A tryptophan, set among helices bearing phenylalanines and leucines, marked this site on the target, an ArsR family transcriptional regulator from Bacteroidota. The binder was a 68-residue minibinder. All structures here were predicted, and every outcome was computed from them rather than measured.

Target sequence: MGVTKTGKYTEEQSQLSNIFKVLGHPARLANLQVIIDRHSCICNDMVEKIGLAQPTISQHLSELKSIGLLKGSIKGKSQCYCIDEEAWSNIQTQFNAFFDQDVKTLC

Starting binder sequence: SRDEILRRFDEAAADMKKRFDPDTARRIDDQARKSRSLAESMSEEGAQIIFGAFSFFLLDLLMKKRRQ

Here is the predicted structure of the unmutated complex.
């Protein structure tokens, strides 16, 4: 209900738009691919081994954490970033509801 | 620039397809074309958001594959 109201965005639509704006950077896509592929977190002491510049990757990972896609931890002196699976599942549900409303396939 | 963002759709799709079966690869290509076409009609900020949505689509496919 409430669809008869104004054209203003809901809080969920605004959050989703911001998440996609942050993800609209190729480096951030690449970082998430690496984390997902490794089945594990990425820590600062691994960054050079995987071929990414630490200053750039630290900024990207921090941005991804700030929007809720990653969660952080500290192990010794290293900052580590892991996929926040609960947050991911929530975004997935919202994404499917907004972008596949009339989908007749599995998509 | 907007042209740079549009090229990113094809690059991301090509890279991600390597990880999946042919049917899923075809779906990735289809989604890339639809998303790129939509982004062509938008501002630079809008194109960035559409690429972000496409990126999430790709990553979600990868996440589902890993959970098996």

At the start, the binder's third helix lay across that tryptophan, Trp88, touching it through Phe56, Leu59, Asp60 and Met63. The binder's first helix reached the target's Pro26, Gln33 and Asp37. Each candidate was made from the best design so far and compared with it.

The first candidate combined Ala53Met and Arg66His, and predicted affinity rose. Both sat on the third helix. Alanine had touched only the target's Phe20, whereas the longer methionine also reached Phe95, Phe98 and Phe99, an aromatic patch suited to a flexible, nonpolar side chain. Histidine kept arginine's contacts with the target's Ile36 and His39 and added hydrogen bonds to Asp37 and His39. Either mutation could have supplied the gain, and both were carried forward.

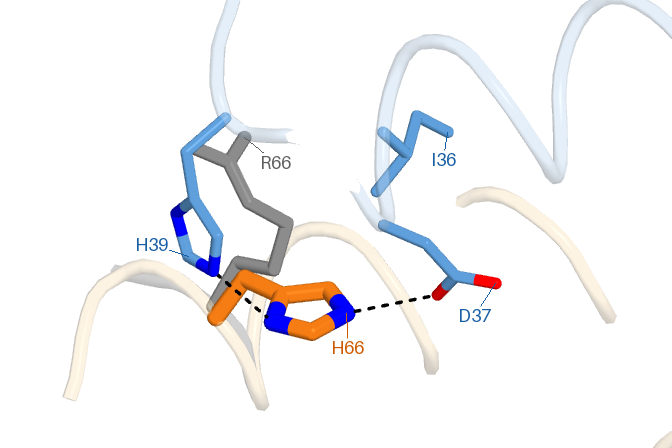
Arg66His beside the target's Ile36, Asp37 and His39, with the old side chain gray, the new one orange and target residues blue. Here and below, any dashes link polar atoms that lie close in one sampled model; the description keeps to bonds found in a majority of the models.

Gln48Asn with Leu59Tyr gave a large predicted loss. The binder's Gln48 had hydrogen-bonded to the backbone of the target's Lys21, while Leu59 had nestled among the target's Leu29, Leu32, Gln33, Ile36 and Trp88. The candidate could not be placed reliably on the target. A shorter amide may have fallen short of the backbone, or tyrosine may have crowded the space leucine filled.

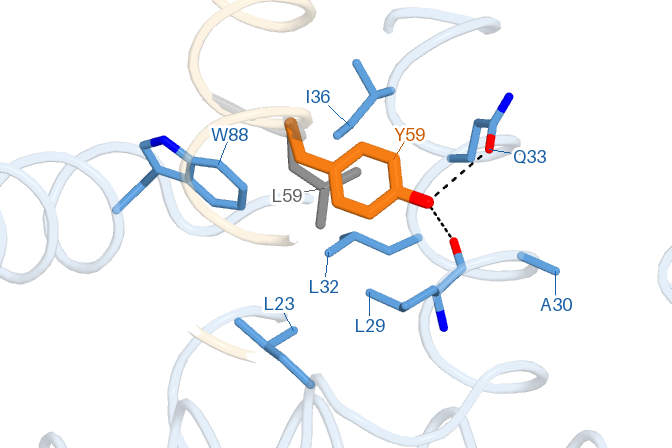
Leu59Tyr among the target's Leu29, Leu32, Gln33, Ile36 and Trp88.

Arg19Lys, on the first helix, left predicted affinity about the same. Lysine preserved the positive charge and the salt bridge to the target's Asp37, although the binder's nearby Asp15 lost its hydrogen bond to the target's Gln33. Either basic residue seemed adequate, and arginine stayed.

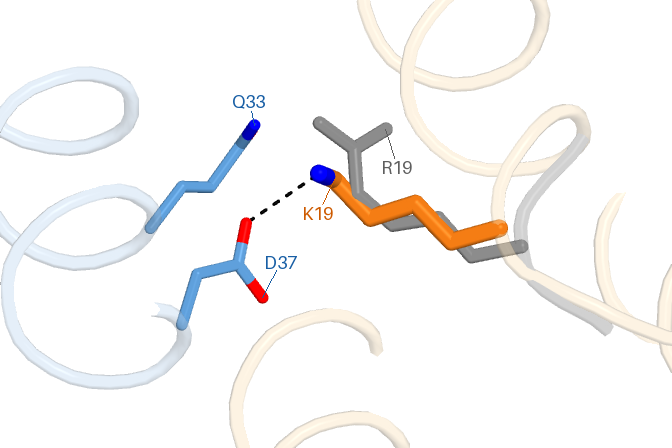
Arg19Lys near the target's Gln33 and Asp37.

With Leu62Met and Met63Thr, the modelled interaction got weaker. These third-helix positions kept their target partners, Gln33 and Ile36 for position 62, and Ile36 and Trp88 for position 63. Elsewhere, the binder's His66 let go of the target's Asp37, and its Asp15 stopped hydrogen-bonding to the target's Gln33. The new shapes may have shifted the local fit, and neither was kept.

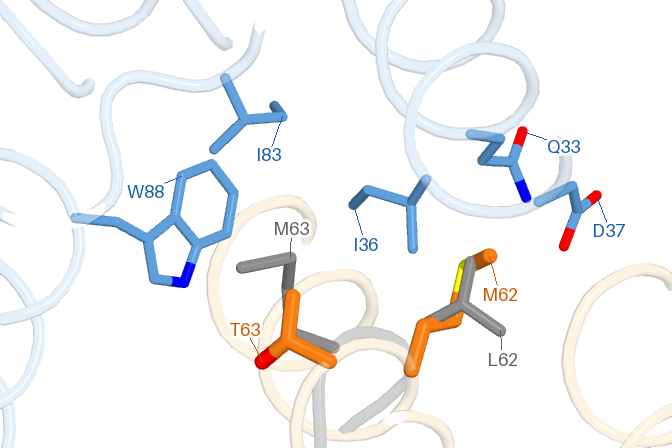
Leu62Met and Met63Thr with the target's Gln33, Ile36, Asp37 and Trp88.

Phe56His made a far poorer predicted binder. From the middle of the third helix, phenylalanine had occupied a pocket lined by the target's Phe20, Leu23, Trp88, Ile91, Gln92 and Phe95. With histidine, no dependable arrangement of the complex emerged. Its smaller ring carries nitrogens that are costly to bury without hydrogen-bond partners, which probably suited this oily pocket badly.

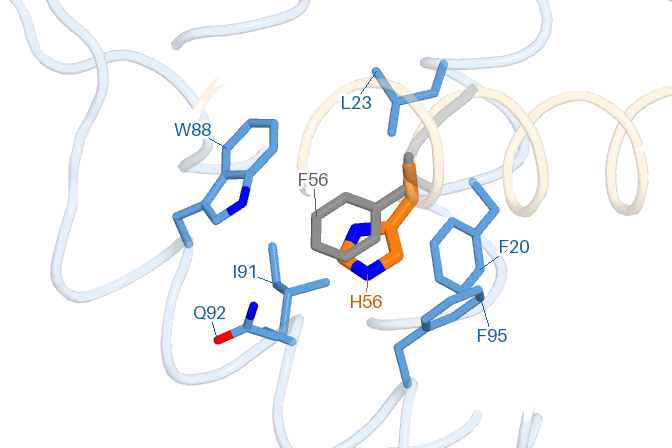
Phe56His laid onto the earlier design's pose, amid the target's Phe20, Leu23, Trp88, Ile91, Gln92 and Phe95.

Asp15Asn and Asp60Asn together produced a predicted gain. On the first helix, Asn15 only grazed the target's Gln33, to which aspartate had hydrogen-bonded. On the third, Asn60 kept the hydrogen bond to the target's Trp88 and still rested against Gln92, though without a hydrogen bond to it in this model. These contacts did not explain the gain. Neutral amides may have been cheaper to withdraw from water than charged carboxylates. Both mutations joined the best design so far.

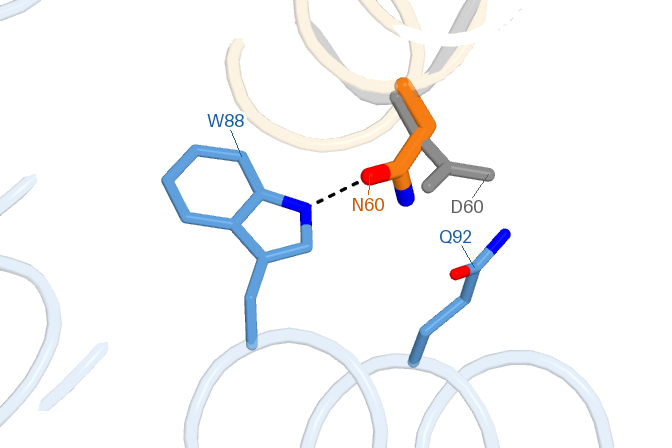
Asp60Asn beside the target's Trp88 and Gln92.

Predicted affinity was higher with His66Val. Near the end of the third helix, histidine had by then been touching the target's Ile36 and hydrogen-bonding to Asp37. Valine touched only Ile36, while the binder's neighboring Arg67 gained a hydrogen bond to the target's Ser40. A compact nonpolar side chain may have suited the isoleucine and left the arginine room to settle. Val66 was carried forward.

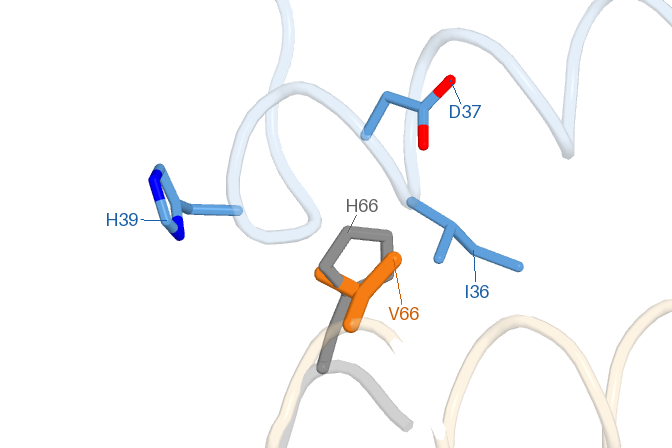
His66Val with the target's Ile36, Asp37 and His39.

Leu62Met, now tried alone, lowered predicted affinity. Methionine retained leucine's contacts with the target's Gln33 and Ile36 and even reached Asp37, so no lost contact accounted for the result. Branched leucine may have fitted more snugly, with less flexibility to surrender on binding. This suggested that Met62 had also contributed to the earlier paired loss, and leucine stayed.

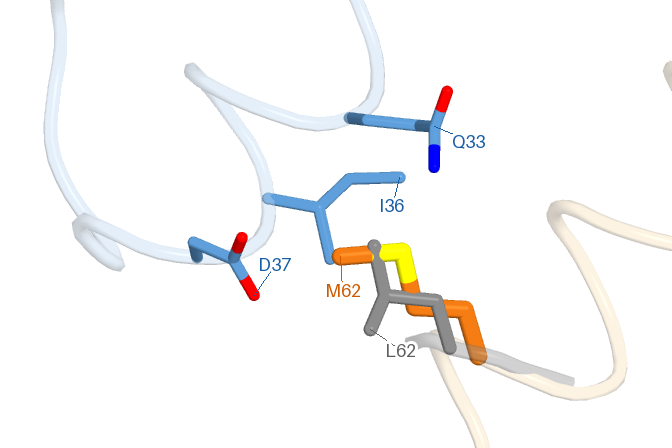
Leu62Met against the target's Gln33, Ile36 and Asp37.

Arg8Lys made no appreciable difference to the modelled interaction. At this first-helix position, both side chains leaned on the target's Pro26. A proline ring offers a nonpolar surface, which the hydrocarbon stem of either residue could presumably cover. The best design so far retained Arg8.

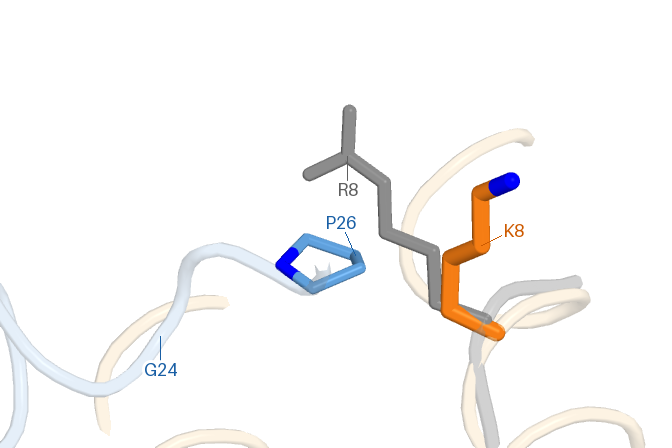
Arg8Lys near the target's Gly24 and Pro26.

Predicted affinity fell sharply with Leu59Thr. Where leucine had reached the target's Leu29, Leu32, Gln33, Ile36 and Trp88, threonine reached only Trp88, and the binder's Arg67 also lost its hydrogen bond to the target's Ser40. The short, polar side chain probably left a hydrophobic hollow unfilled. Taken with the earlier tyrosine candidate, this hinted at a space close to leucine's size.

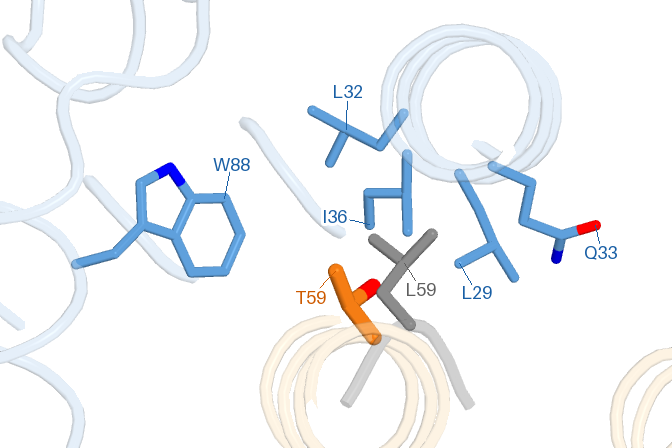
Leu59Thr among the target's Leu29, Leu32, Gln33, Ile36 and Trp88.

The candidate carrying Glu45Pro and Met53Pro was a much poorer predicted binder. Position 45 gave up its salt bridge to the target's Lys21, and position 53 kept the target's Phe20 but lost Phe95 and Phe99. The effects spread along the third helix: Gln48 and Arg67 lost their hydrogen bonds, and Phe56 parted from the target's Phe20. Proline lacks the backbone hydrogen that helices rely on, so distortion may have compounded the missing side-chain contacts.

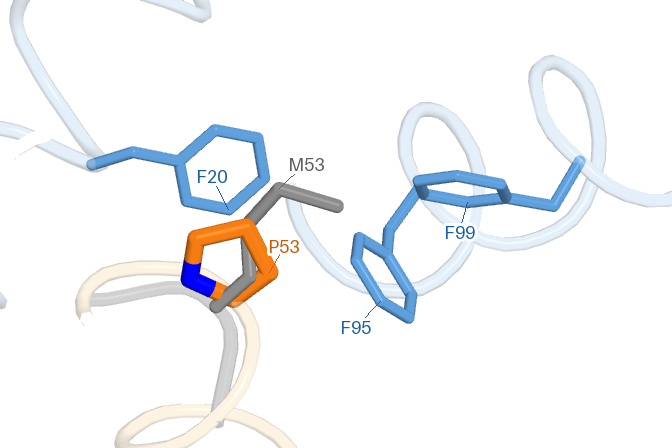
Met53Pro beside the target's Phe20, Phe95 and Phe99.

Asn60Gly plus Val66Leu made the modelled interaction far weaker. In the best design so far, Asn60 hydrogen-bonded to both Trp88 and Gln92 of the target, whereas glycine made no lasting contact. Leucine still met the target's Ile36, but the bond from the binder's Arg67 to the target's Ser40 disappeared. Glycine's missing side chain and tendency to loosen helices offered a plausible cause, though leucine's extra bulk could also have mattered.

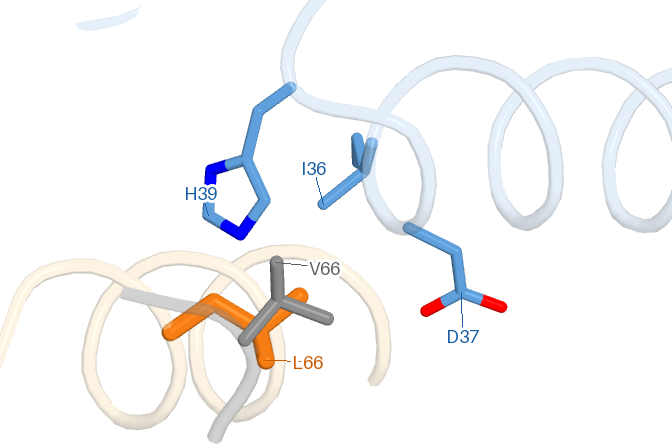
Val66Leu with the target's Ile36, Asp37 and His39.

Pairing Ala12Ser with Gly52Pro brought a large predicted loss. The first helix's Ala12 had just brushed the target's Leu29, and the third helix's Gly52 had lain lightly against the target's Phe20, Leu23 and Gly24. The candidate had no trustworthy bound position from which to read new contacts. Proline could have bent the helix or obstructed its close approach, although serine's share remained unknown.

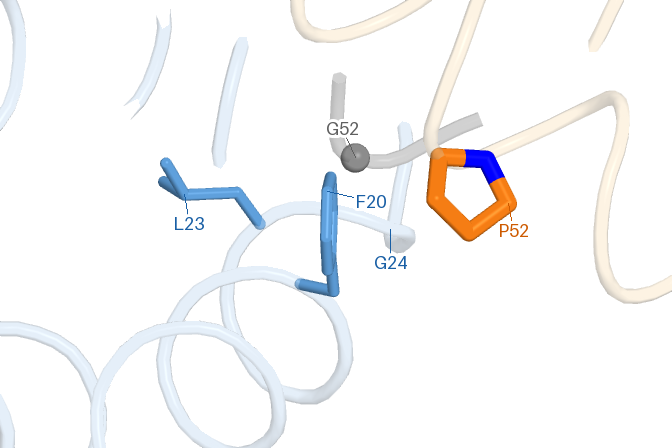
Gly52Pro facing the target's Phe20, Leu23 and Gly24.

Predicted affinity held roughly steady with Arg8Leu and Phe51Leu. The binder's Leu8 rested on the target's Pro26 as arginine and lysine had, consistent with a contact that needed no charge. On the third helix, Leu51 kept the target's Gly24 but lost phenylalanine's reach to Pro26. This edge appeared tolerant, unless opposing effects had cancelled, and neither mutation was adopted.

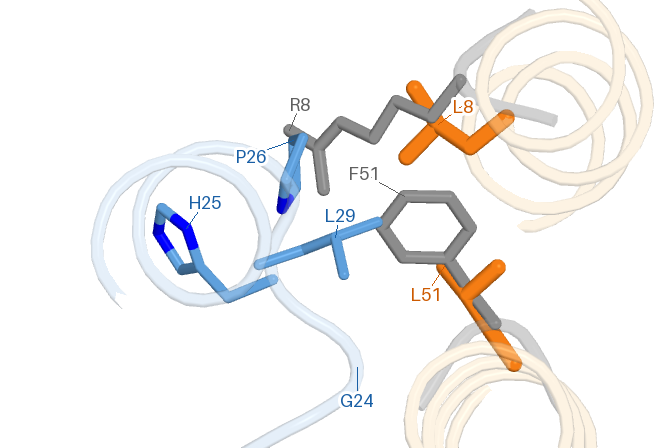
Phe51Leu and Arg8Leu around the target's Gly24, His25, Pro26 and Leu29.

With Ile49Ser and Gly52Ser, predicted affinity was much lower. The binder's Ile49 had lain against the target's Lys21, a helical turn from the binder's Gly52, and the mutated complex could not be modelled with confidence. Serine removed nonpolar surface at position 49 and added bulk at position 52. Both candidates that replaced this glycine fared badly, suggesting little room there, but neither changed it alone.

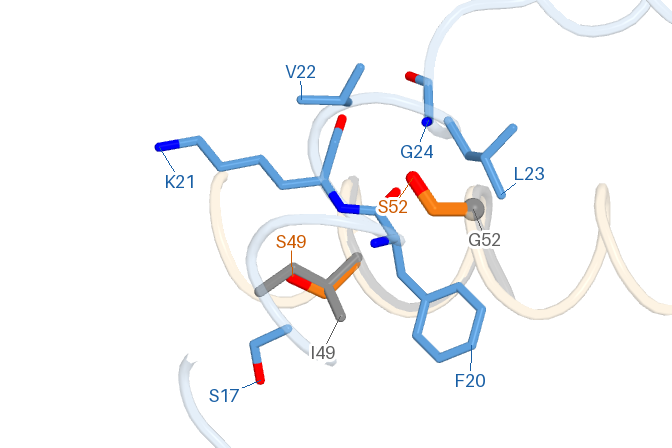
Gly52Ser and Ile49Ser laid onto the earlier design's pose, near the target's Phe20, Lys21, Leu23 and Gly24.

Phe56Lys caused a steep fall in predicted affinity. Phenylalanine had been enclosed by the target's Phe20, Leu23, Trp88, Ile91 and Gln92, and lysine yielded no credible placement of the binder. Keeping the old arrangement would probably have buried a charge among largely nonpolar side chains. As with histidine, the pocket seemed to disfavor a polar replacement.

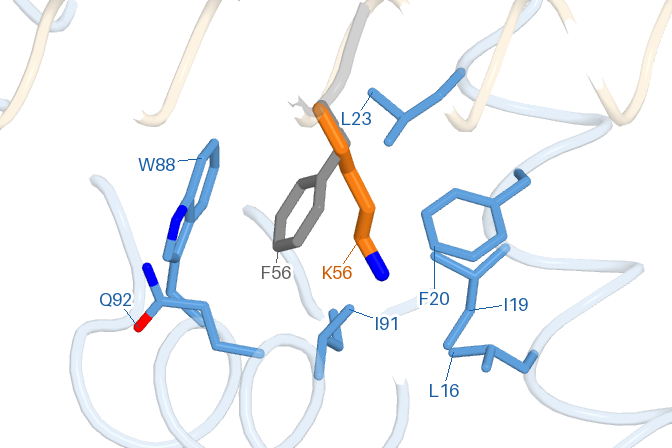
Phe56Lys laid onto the earlier design's pose, amid the target's Phe20, Leu23, Trp88, Ile91 and Gln92.

The best design overall was the one produced by His66Val, which differed from the start by Asp15Asn, Ala53Met, Asp60Asn and Arg66Val. It was a far better predicted binder than the starting design, and its interface was modelled with confidence.

Final binder sequence: SRDEILRRFDEAAANMKKRFDPDTARRIDDQARKSRSLAESMSEEGAQIIFGMFSFFLLNLLMKKVRQ

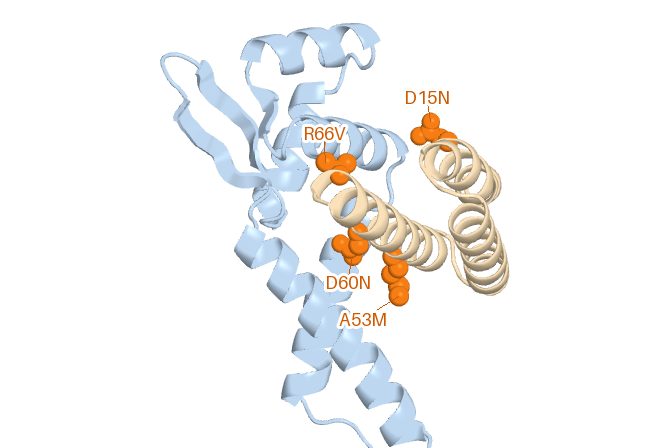
The whole final complex, with the target pale blue, the binder pale orange and side chains that differ from the start as orange spheres.

The predictions favored a binder that presented an unbroken helix to the hydrophobic surface around the target's Trp88. The clearest anchors were the binder's Phe56, a large nonpolar ring, and Leu59, a branched aliphatic side chain. Further along the binder, leucine was preferred to methionine at 62 and valine to histidine at 66, both against the target's Ile36. Paired mutations gave less direct support for methionine at 53 reaching the target's phenylalanines, neutral amides at 15 and 60, isoleucine at 49 and glycine at 52.

Around that core, the binder's Arg19, Glu45 and Arg67 retained salt bridges to the target's Asp37, Lys21 and Glu85, respectively, though none was tested by removing its charge alone. Binder positions 8, 19 and 51 appeared to tolerate the replacements tried. The predictions argued most strongly against polar or charged residues at 56 and a small polar residue at 59. On paired evidence, they also discouraged a bulky ring at 59, replacing the glycine at 52, stripping the side chain from 60, and putting proline in the contacting helix.